A lone tryptophan sits in a loop between the long helices of this target, a WXG100 family type VII secretion target from the PVC group of bacteria. Away from that loop runs a strip of phenylalanines and leucines, edged with charged residues. A minibinder of 71 residues and two helices was laid along the strip, and a script mutated it round by round, always working from the best design so far. Every structure here was modelled, and every verdict on binding is a prediction from those models, not a measurement.

The target sequence: MARAVVDPEELRRFAADLKRFNNDLKGEISSLHHRFVKLGETWQDQEQAKFAEQFEQMIRALAKFADAADKHVPFLLRKAERIKEYLDQR

The starting binder: TKDELMKMAFRIFKLLQRFMNMMSDDMDDDDDEMEETKEFMKKMAKAAKRPVVAFLDMMMDMMDDDDDDDD

Here is the predicted structure of the unmutated complex.
Amino acid sequence: MARAVVDPEELRRFAADLKRFNNDLKGEISSLHHRFVKLGETWQDQEQAKFAEQFEQMIRALAKFADAADKHVPFLLRKAERIKEYLDQR
Amino acid sequence: TKDELMKMAFRIFKLLQRFMNMMSDDMDDDDDEMEETKEFMKKMAKAAKRPVVAFLDMMMDMMDDDDDDDD
Repeated sequence: MARAVVDPEELRRFAADLKRFNNDLKGEISSLHHRFVKLGETWQDQEQAKFAEQFEQMIRALAKFADAADKHVPFLLRKAERIKEYLDQR
Repeated sequence: TKDELMKMAFRIFKLLQRFMNMMSDDMDDDDDEMEETKEFMKKMAKAAKRPVVAFLDMMMDMMDDDDDDDD
């Protein structure tokens, strides 16, 4: 078994899957946030105030996650590139 | 509507579950950097999933509050 070597083509595919997921997630977060803001323009009772607090917490957590995941895509691609260059240069 | 919000939040919940499954697939068990990255990303997804579940629970309670078919 080769020591600590990830197949760079599999790693690039994993990074591409992650990028697709990140785009899907960001789209869903944006759509959900927009829909909630629109609902809040016409729904303004005490129940809405409770939902707004929980909704904000959810959106903040999702945005933080999406940012972290998106930043890992270039890291994974660079890792795959370095591994491939190492293997090609040998 | 509230129903649309609940459906959208549920889709995000399913996306988070799919993500955690993707991070649990073992691509190479000898790469410590990849394992650390996967664990970090799983922790982040788990932290994001909790407020999604809390929001969904609140939505479902509000939408089903008085329409119980209890006799």

In the starting model, the binder's first helix ran from the target's W43 past L32 and F21 to F14. A loop turned near the target's V6, and the second helix came back along H72, F65 and F51.

The first round combined R18H, F19M and M34R. The binder's R18 had no steady partner, F19 lay against the target's L18, F21 and F65, and M34 against its L11, F14, L76 and K79. The set was predicted to be unfavorable for binding and was dropped. H18 still made no steady contact, M19 lost the target's L18, and R34 lost L76 and K79. A positive charge probably sat poorly among leucines and beside a lysine, though the loss of the ring at position 19 may also have mattered.

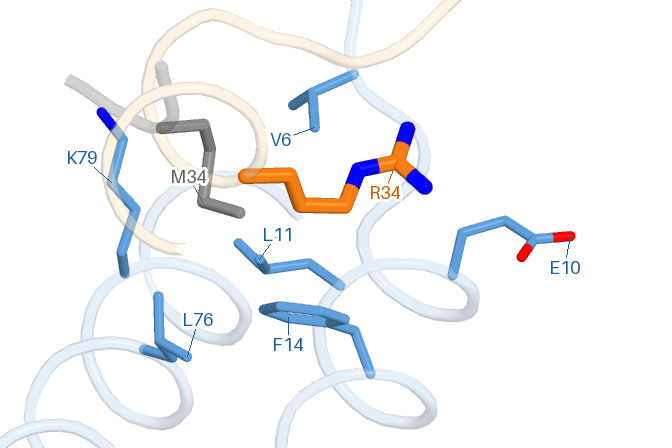
M34R beside target V6, E10, L11, F14, L76 and K79, with the old side chain in gray, the new one in orange and the target's residues in blue. These views use one predicted model apiece and draw its polar contacts as dashes; only those that persist from model to model count as bonds in the text.

Next came T37S, at a second-helix threonine that only grazed the target's H72 and F75. The substitution was predicted to be neutral with respect to affinity and was not kept. The serine formed a hydrogen bond to H72 and touched F75, but the binder's M34, F40 and M41 each lost a contact, which may have offset the gain.

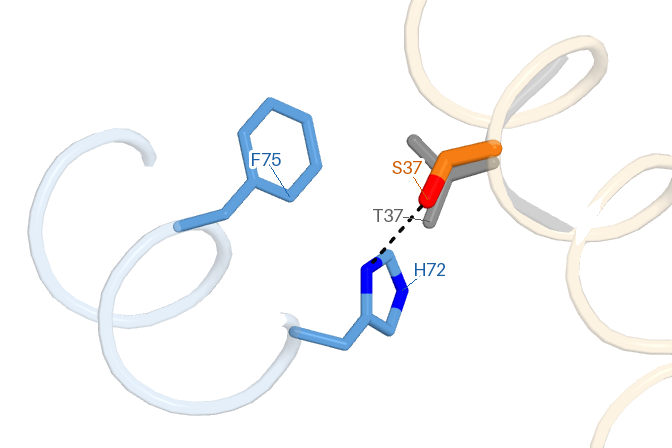
T37S with the target's H72 and F75.

A45W replaced a small second-helix residue resting on the target's F65. Following this mutation, the modelled complex was less stable, so the alanine stayed. For all its size, the tryptophan found no partner beyond F65, and contacts shifted at the far end of the first helix. The extra bulk may have nudged the binder out of its seat.

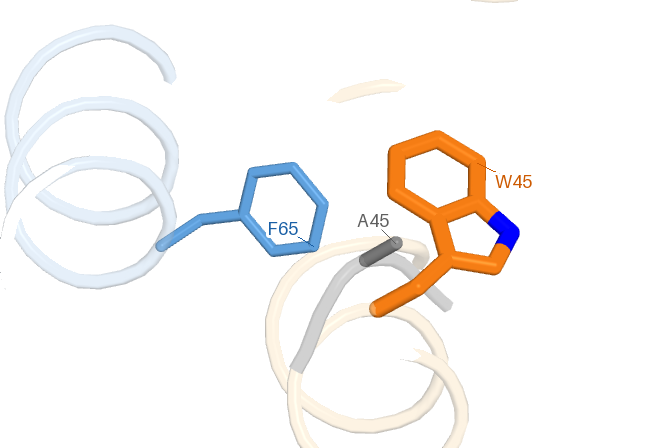
A45W with the target's F65.

The fourth round brought D30S, E36R and M59L. In the binder's loop, D30 touched the target's A4, while on the second helix E36 had no steady partner and M59 lay on the target's F51. The trio came out neutral for predicted binding and was set aside. S30 only brushed A4 and V6, R36 stayed free, and L59 kept F51, as one might expect when one greasy side chain replaces another.

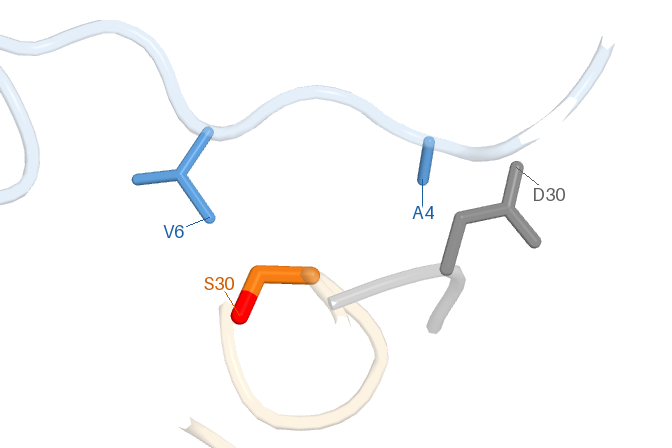
D30S with the target's A4 and V6, the old binder laid onto the new pose.

R11K changed the first-helix arginine that formed a salt bridge with the target's E28. The substitution left computed affinity about where it was, and the arginine was retained. Lysine made the same bridge and also leaned against E28, so either positive side chain seemed to serve.

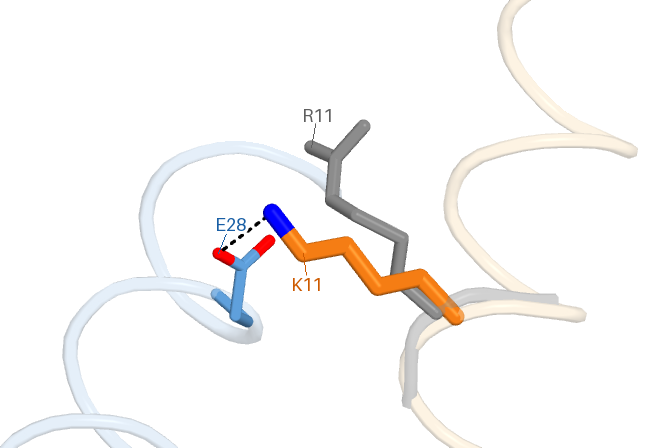
R11K with the target's E28.

Near the end of the second helix, M62N altered a methionine touching the target's W43, E47 and F51. Afterward the modelled complex was about equally stable, and the mutation was not adopted. Asparagine kept only F51, which suggested that the other two contacts were worth little.

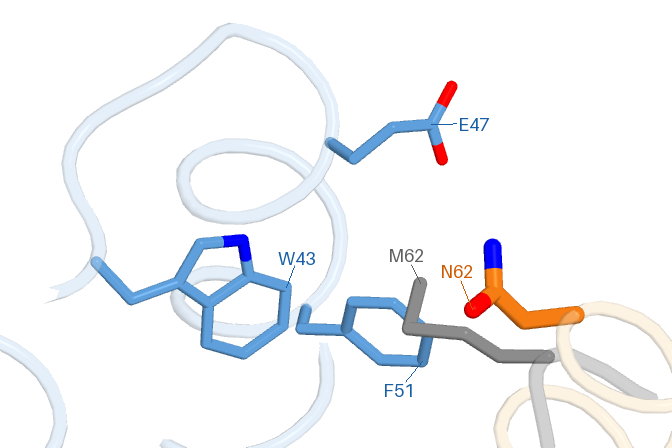
M62N with the target's W43, E47 and F51.

Round seven made three second-helix mutations, M41L, P51L and M62I. M41 had touched the target's L18, A69 and H72, P51 its M58, and M62 the patch around W43. The combination was predicted to be strongly unfavorable for binding and was discarded. L41 traded the target's L18 for A68, L51 added Q57, and I62 kept all the old partners. Those contacts hardly explained so large a drop. Proline tends to bend a helix, so removing it may have changed how the second helix followed the target.

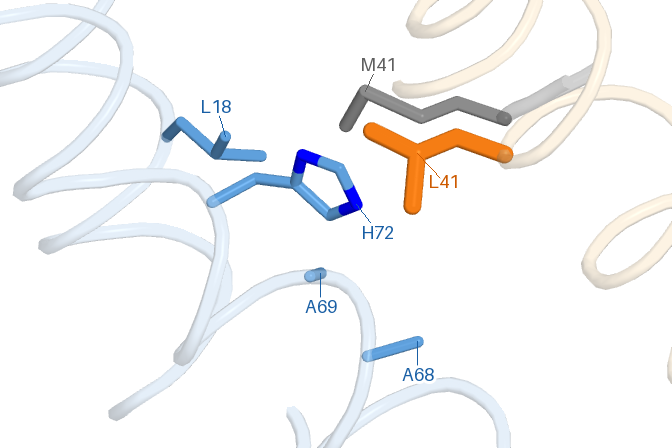
M41L with the target's L18, A68, A69 and H72.

M62E put a negative charge in place of the methionine beside the target's W43, E47 and F51. The substitution was predicted to be neutral for affinity and was passed over. The glutamate lost W43 and sat close to the like charge of E47, yet still touched F51. This end of the interface appeared forgiving.

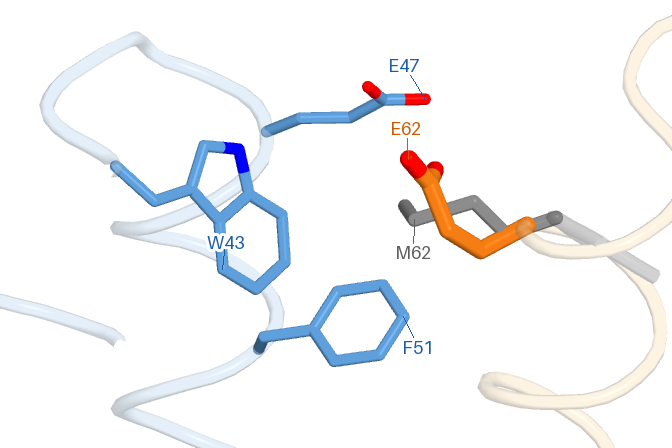
M62E with the target's W43, E47 and F51.

Then D30S, F40H and P51L went in together, at binder residues that had touched the target's A4, H72 and M58, respectively. Following these mutations, the modelled complex was much less stable, and the starting design remained the best design so far. Neither S30 nor H40 held a steady contact, while L51 again touched the target's Q57 and M58. Two steep drops now shared P51L, and both pulled the binder's A48 off the target's F65. That cast suspicion on the loss of the proline, although F40H could have contributed here.

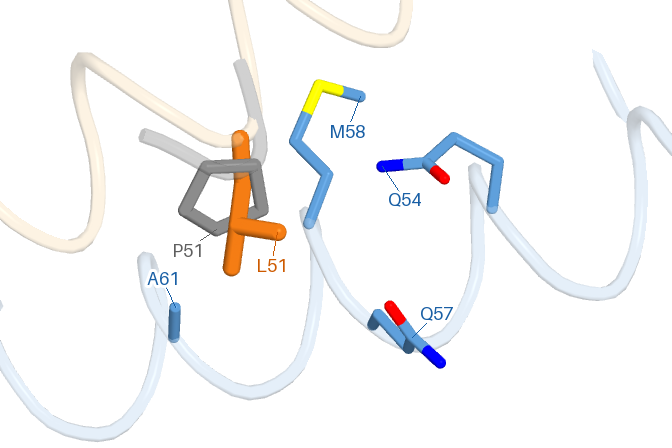
P51L with the target's Q54, Q57, M58 and A61.

The tenth round tried E4N, D30W and M41L. The binder's E4 had formed a salt bridge with the target's R35, D30 had touched its A4, and M41 its L18, A69 and H72. The set was predicted to be favorable for binding and became the best design so far. N4 gave up the bridge, L41 again traded L18 for A68, and W30 settled on the target's F14. A large ring covering a hydrophobic patch was a plausible source of the gain, but no mutation was tested alone. M41L, at least, was tolerable in this company.

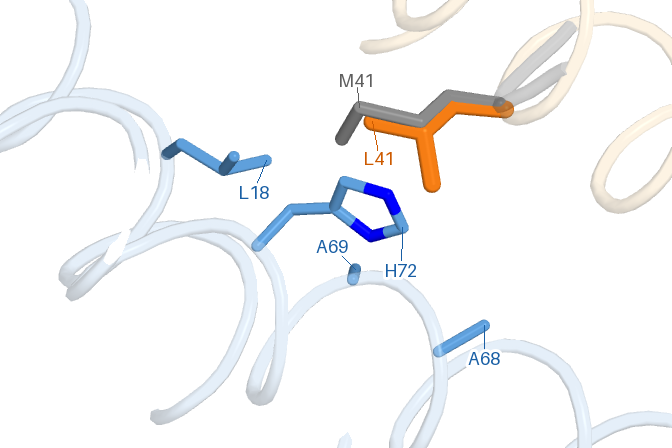
M41L with the target's L18, A68, A69 and H72.

On that new background, F19H changed the first-helix phenylalanine nestled among the target's L18, F21 and F65. The substitution reduced predicted affinity and was rejected. Histidine kept F21 and F65 but lost L18, just as methionine had. A smaller, more polar ring probably filled this oily pocket less well.

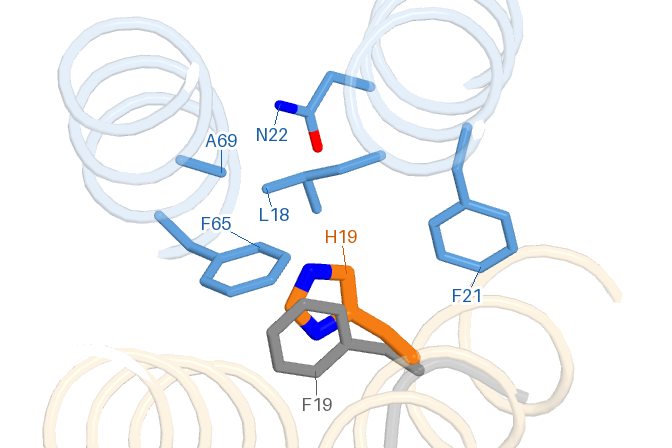
F19H with the target's L18, F21, N22, F65 and A69.

L5F enlarged a first-helix leucine lying on the target's R35, F36 and L39. With it, the modelled complex was about as stable as before, so the leucine stayed. The ring additionally reached the target's L32, F51 and F55, but the binder's I12, L15 and M62 each lost a contact. The wider reach seemed to be paid for elsewhere.

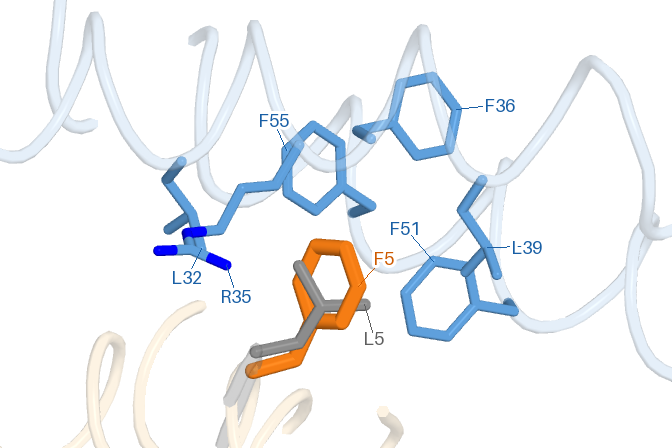
L5F with the target's L32, R35, F36, L39, F51 and F55.

K38I replaced a second-helix lysine that had no steady contact with the target. It was predicted to be favorable for binding and joined the best design so far. The isoleucine itself barely reached the target's F14, but the binder's W30 gained contacts with V6 and L11. The benefit may have been indirect, with a hydrophobic neighbor helping the loop settle onto the target.

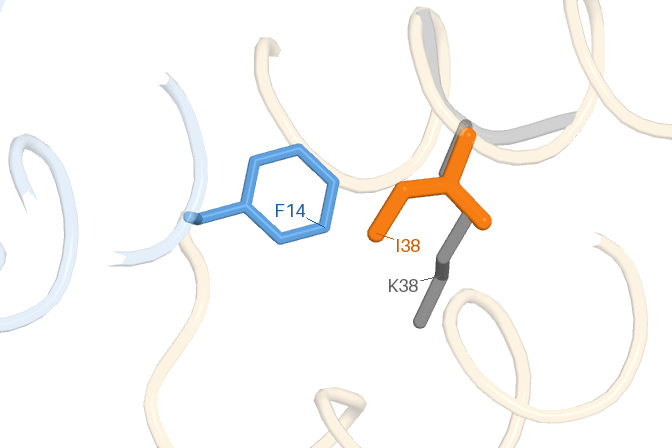
K38I with the target's F14.

Round fourteen combined R11K, D31V, M34I and A48M. R11 had paired with the target's E28, and the loop's D31 had touched its V6 and paired with K79. M34 had lain among the target's L11, F14, L76 and K79, and A48 against its A61 and L62. The substitutions sharply reduced predicted affinity, and none was kept. K11 preserved its salt bridge, but V31 could form none, I34 lost F14 and L76, and M48 extended to F65. A lost charge pair, thinner packing and crowding at position 48 were all plausible causes.

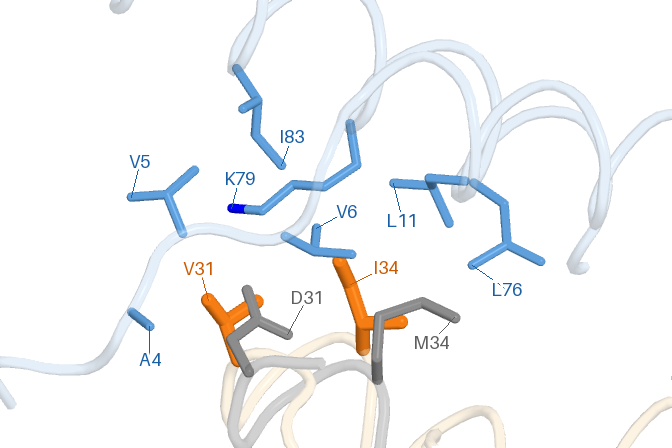
M34I and D31V with the target's A4, V5, V6, L11, L76, K79 and I83.

A48N changed only that alanine facing the target's A61 and L62. Following the mutation, the modelled complex was far less stable, and the alanine was retained. Asparagine reached F65 and even formed hydrogen bonds to the backbone of A61 and L62. Those bonds probably could not repay the cost of wedging a larger, polar group between closely packed helices. A shortage of room would fit the methionine result too.

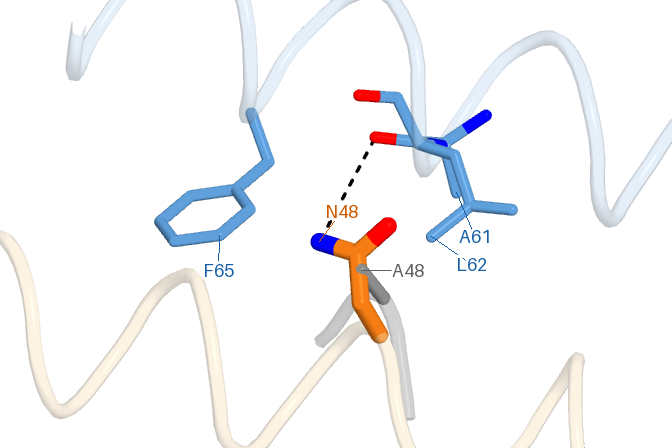
A48N with the target's A61, L62 and F65.

The next round introduced L16I, F19Y, D29E and D31E. On the first helix, L16 had touched the target's F65, F19 its F21 and F65, and D29 had grazed its V6. The loop's D31 had touched V6 and paired with K79. The set was predicted to be highly unfavorable for binding and was dropped. I16 lost F65, while Y19 touched L18, F21 and F65, bringing a hydroxyl into hydrophobic surroundings. E29 made only glancing contacts, and E31 kept the bridge but lost V6. Disturbed packing around the target's F65 was a reasonable guess, though the effects could not be separated.

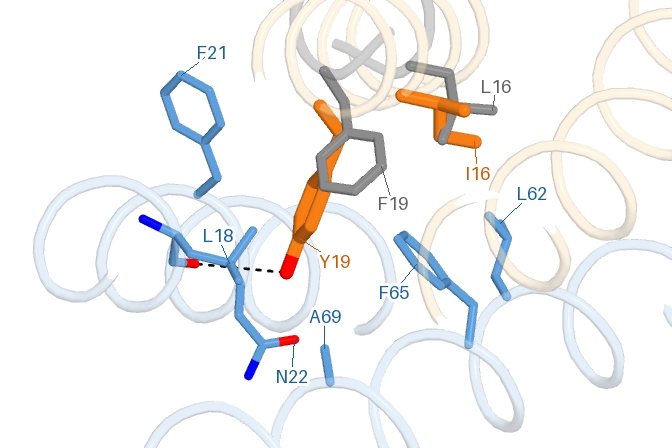
F19Y and L16I with the target's L18, F21, N22, L62, F65 and A69.

T37S, A48N and M62I were then combined on the second helix. T37 had touched the target's H72, A48 its A61 and L62, and M62 its W43, E47 and F51. These substitutions greatly reduced computed affinity and were discarded. S37 again formed a hydrogen bond to H72, N48 bonded to the backbone of L62, and I62 lost E47. Since A48N alone had caused a large drop, it was the likeliest cause.

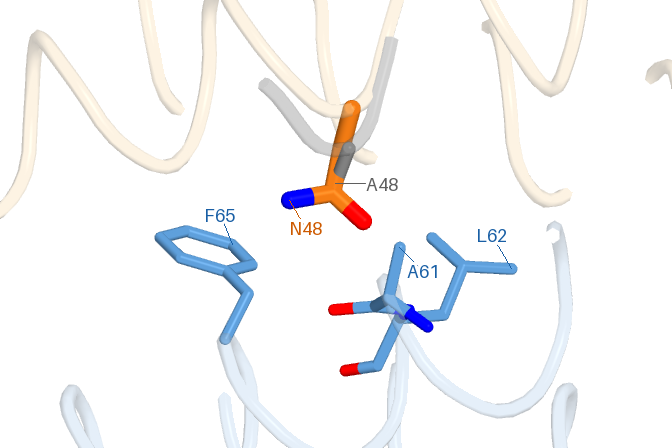
A48N with the target's A61, L62 and F65.

Round eighteen made T1S, M6L, M22E and M23I, at the binder's tip and along its first helix. T1 and M6 had no steady partners, M22 touched the target's D17 and L18, and M23 its F14. Following these mutations, the modelled complex was more stable, and all four were kept. S1 brushed the target's R35 and L39, L6 and E22 made no steady contact, and I23 stayed on F14. The binder's L41 picked up the target's L18, but the contacts offered no clear explanation for the gain.

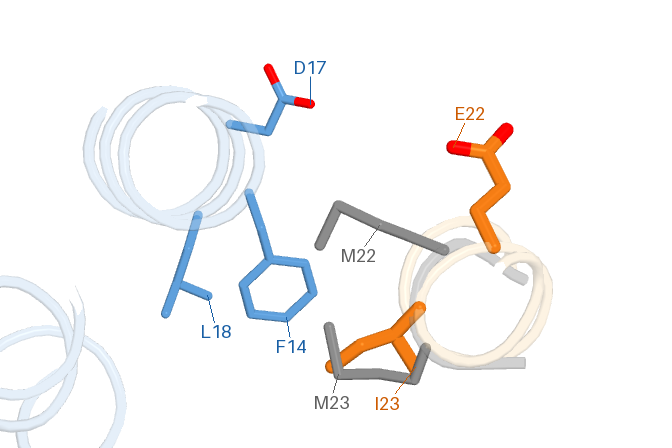
M23I and M22E with the target's F14, D17 and L18.

That design was the best overall. It carried T1S, E4N, M6L, M22E, M23I, D30W, K38I and M41L, and it was predicted to bind far better than the starting binder, with a confidently modelled interface.

Its sequence: SKDNLLKMAFRIFKLLQRFMNEISDDMDDWDDEMEETIEFLKKMAKAAKRPVVAFLDMMMDMMDDDDDDDD

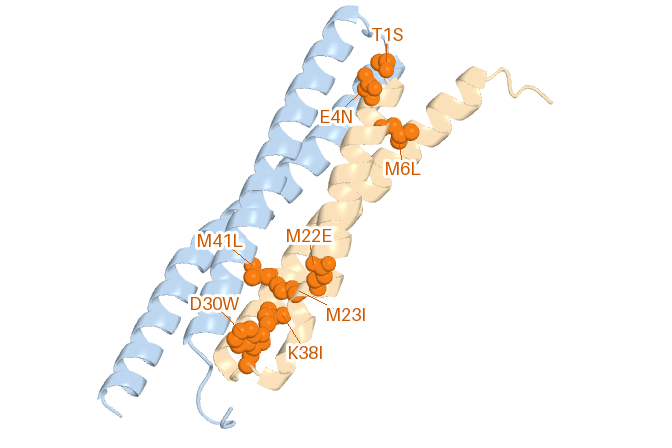
The final complex, with the target in pale blue, the binder in pale orange and the side chains that differ from the start as orange spheres.

For this target, the predictions favor a long hydrophobic seam with closely matched side chains. At its center, they favor phenylalanine at binder position 19, against the target's L18, F21 and F65, supported by leucine at 16. Around the target's V6, L11 and F14, the best model used tryptophan at 30, methionine at 34 and isoleucine at 23, with a hydrophobic residue nearby at 38. Of these, only the mutation at 38 was tested alone. Toward the other end, the binder's L5, M8 and I12 covered the surface around the target's L32. Along the edges, the models kept a positive residue at 11 for the target's E28 and acidic residues at 31 and 33 for its K79.

The predictions argue against bulk at binder positions 45 and 48, where alanine fit best, and against a polar residue at 19 or 48. More tentatively, they favor keeping proline at 51 and avoiding a positive charge at 34. Position 62, beside the target's lone tryptophan, accepted polar and charged replacements with little predicted effect. Extra contacts and hydrogen bonds were no guarantee of better predicted binding, and the models favored side chains that fit the space available.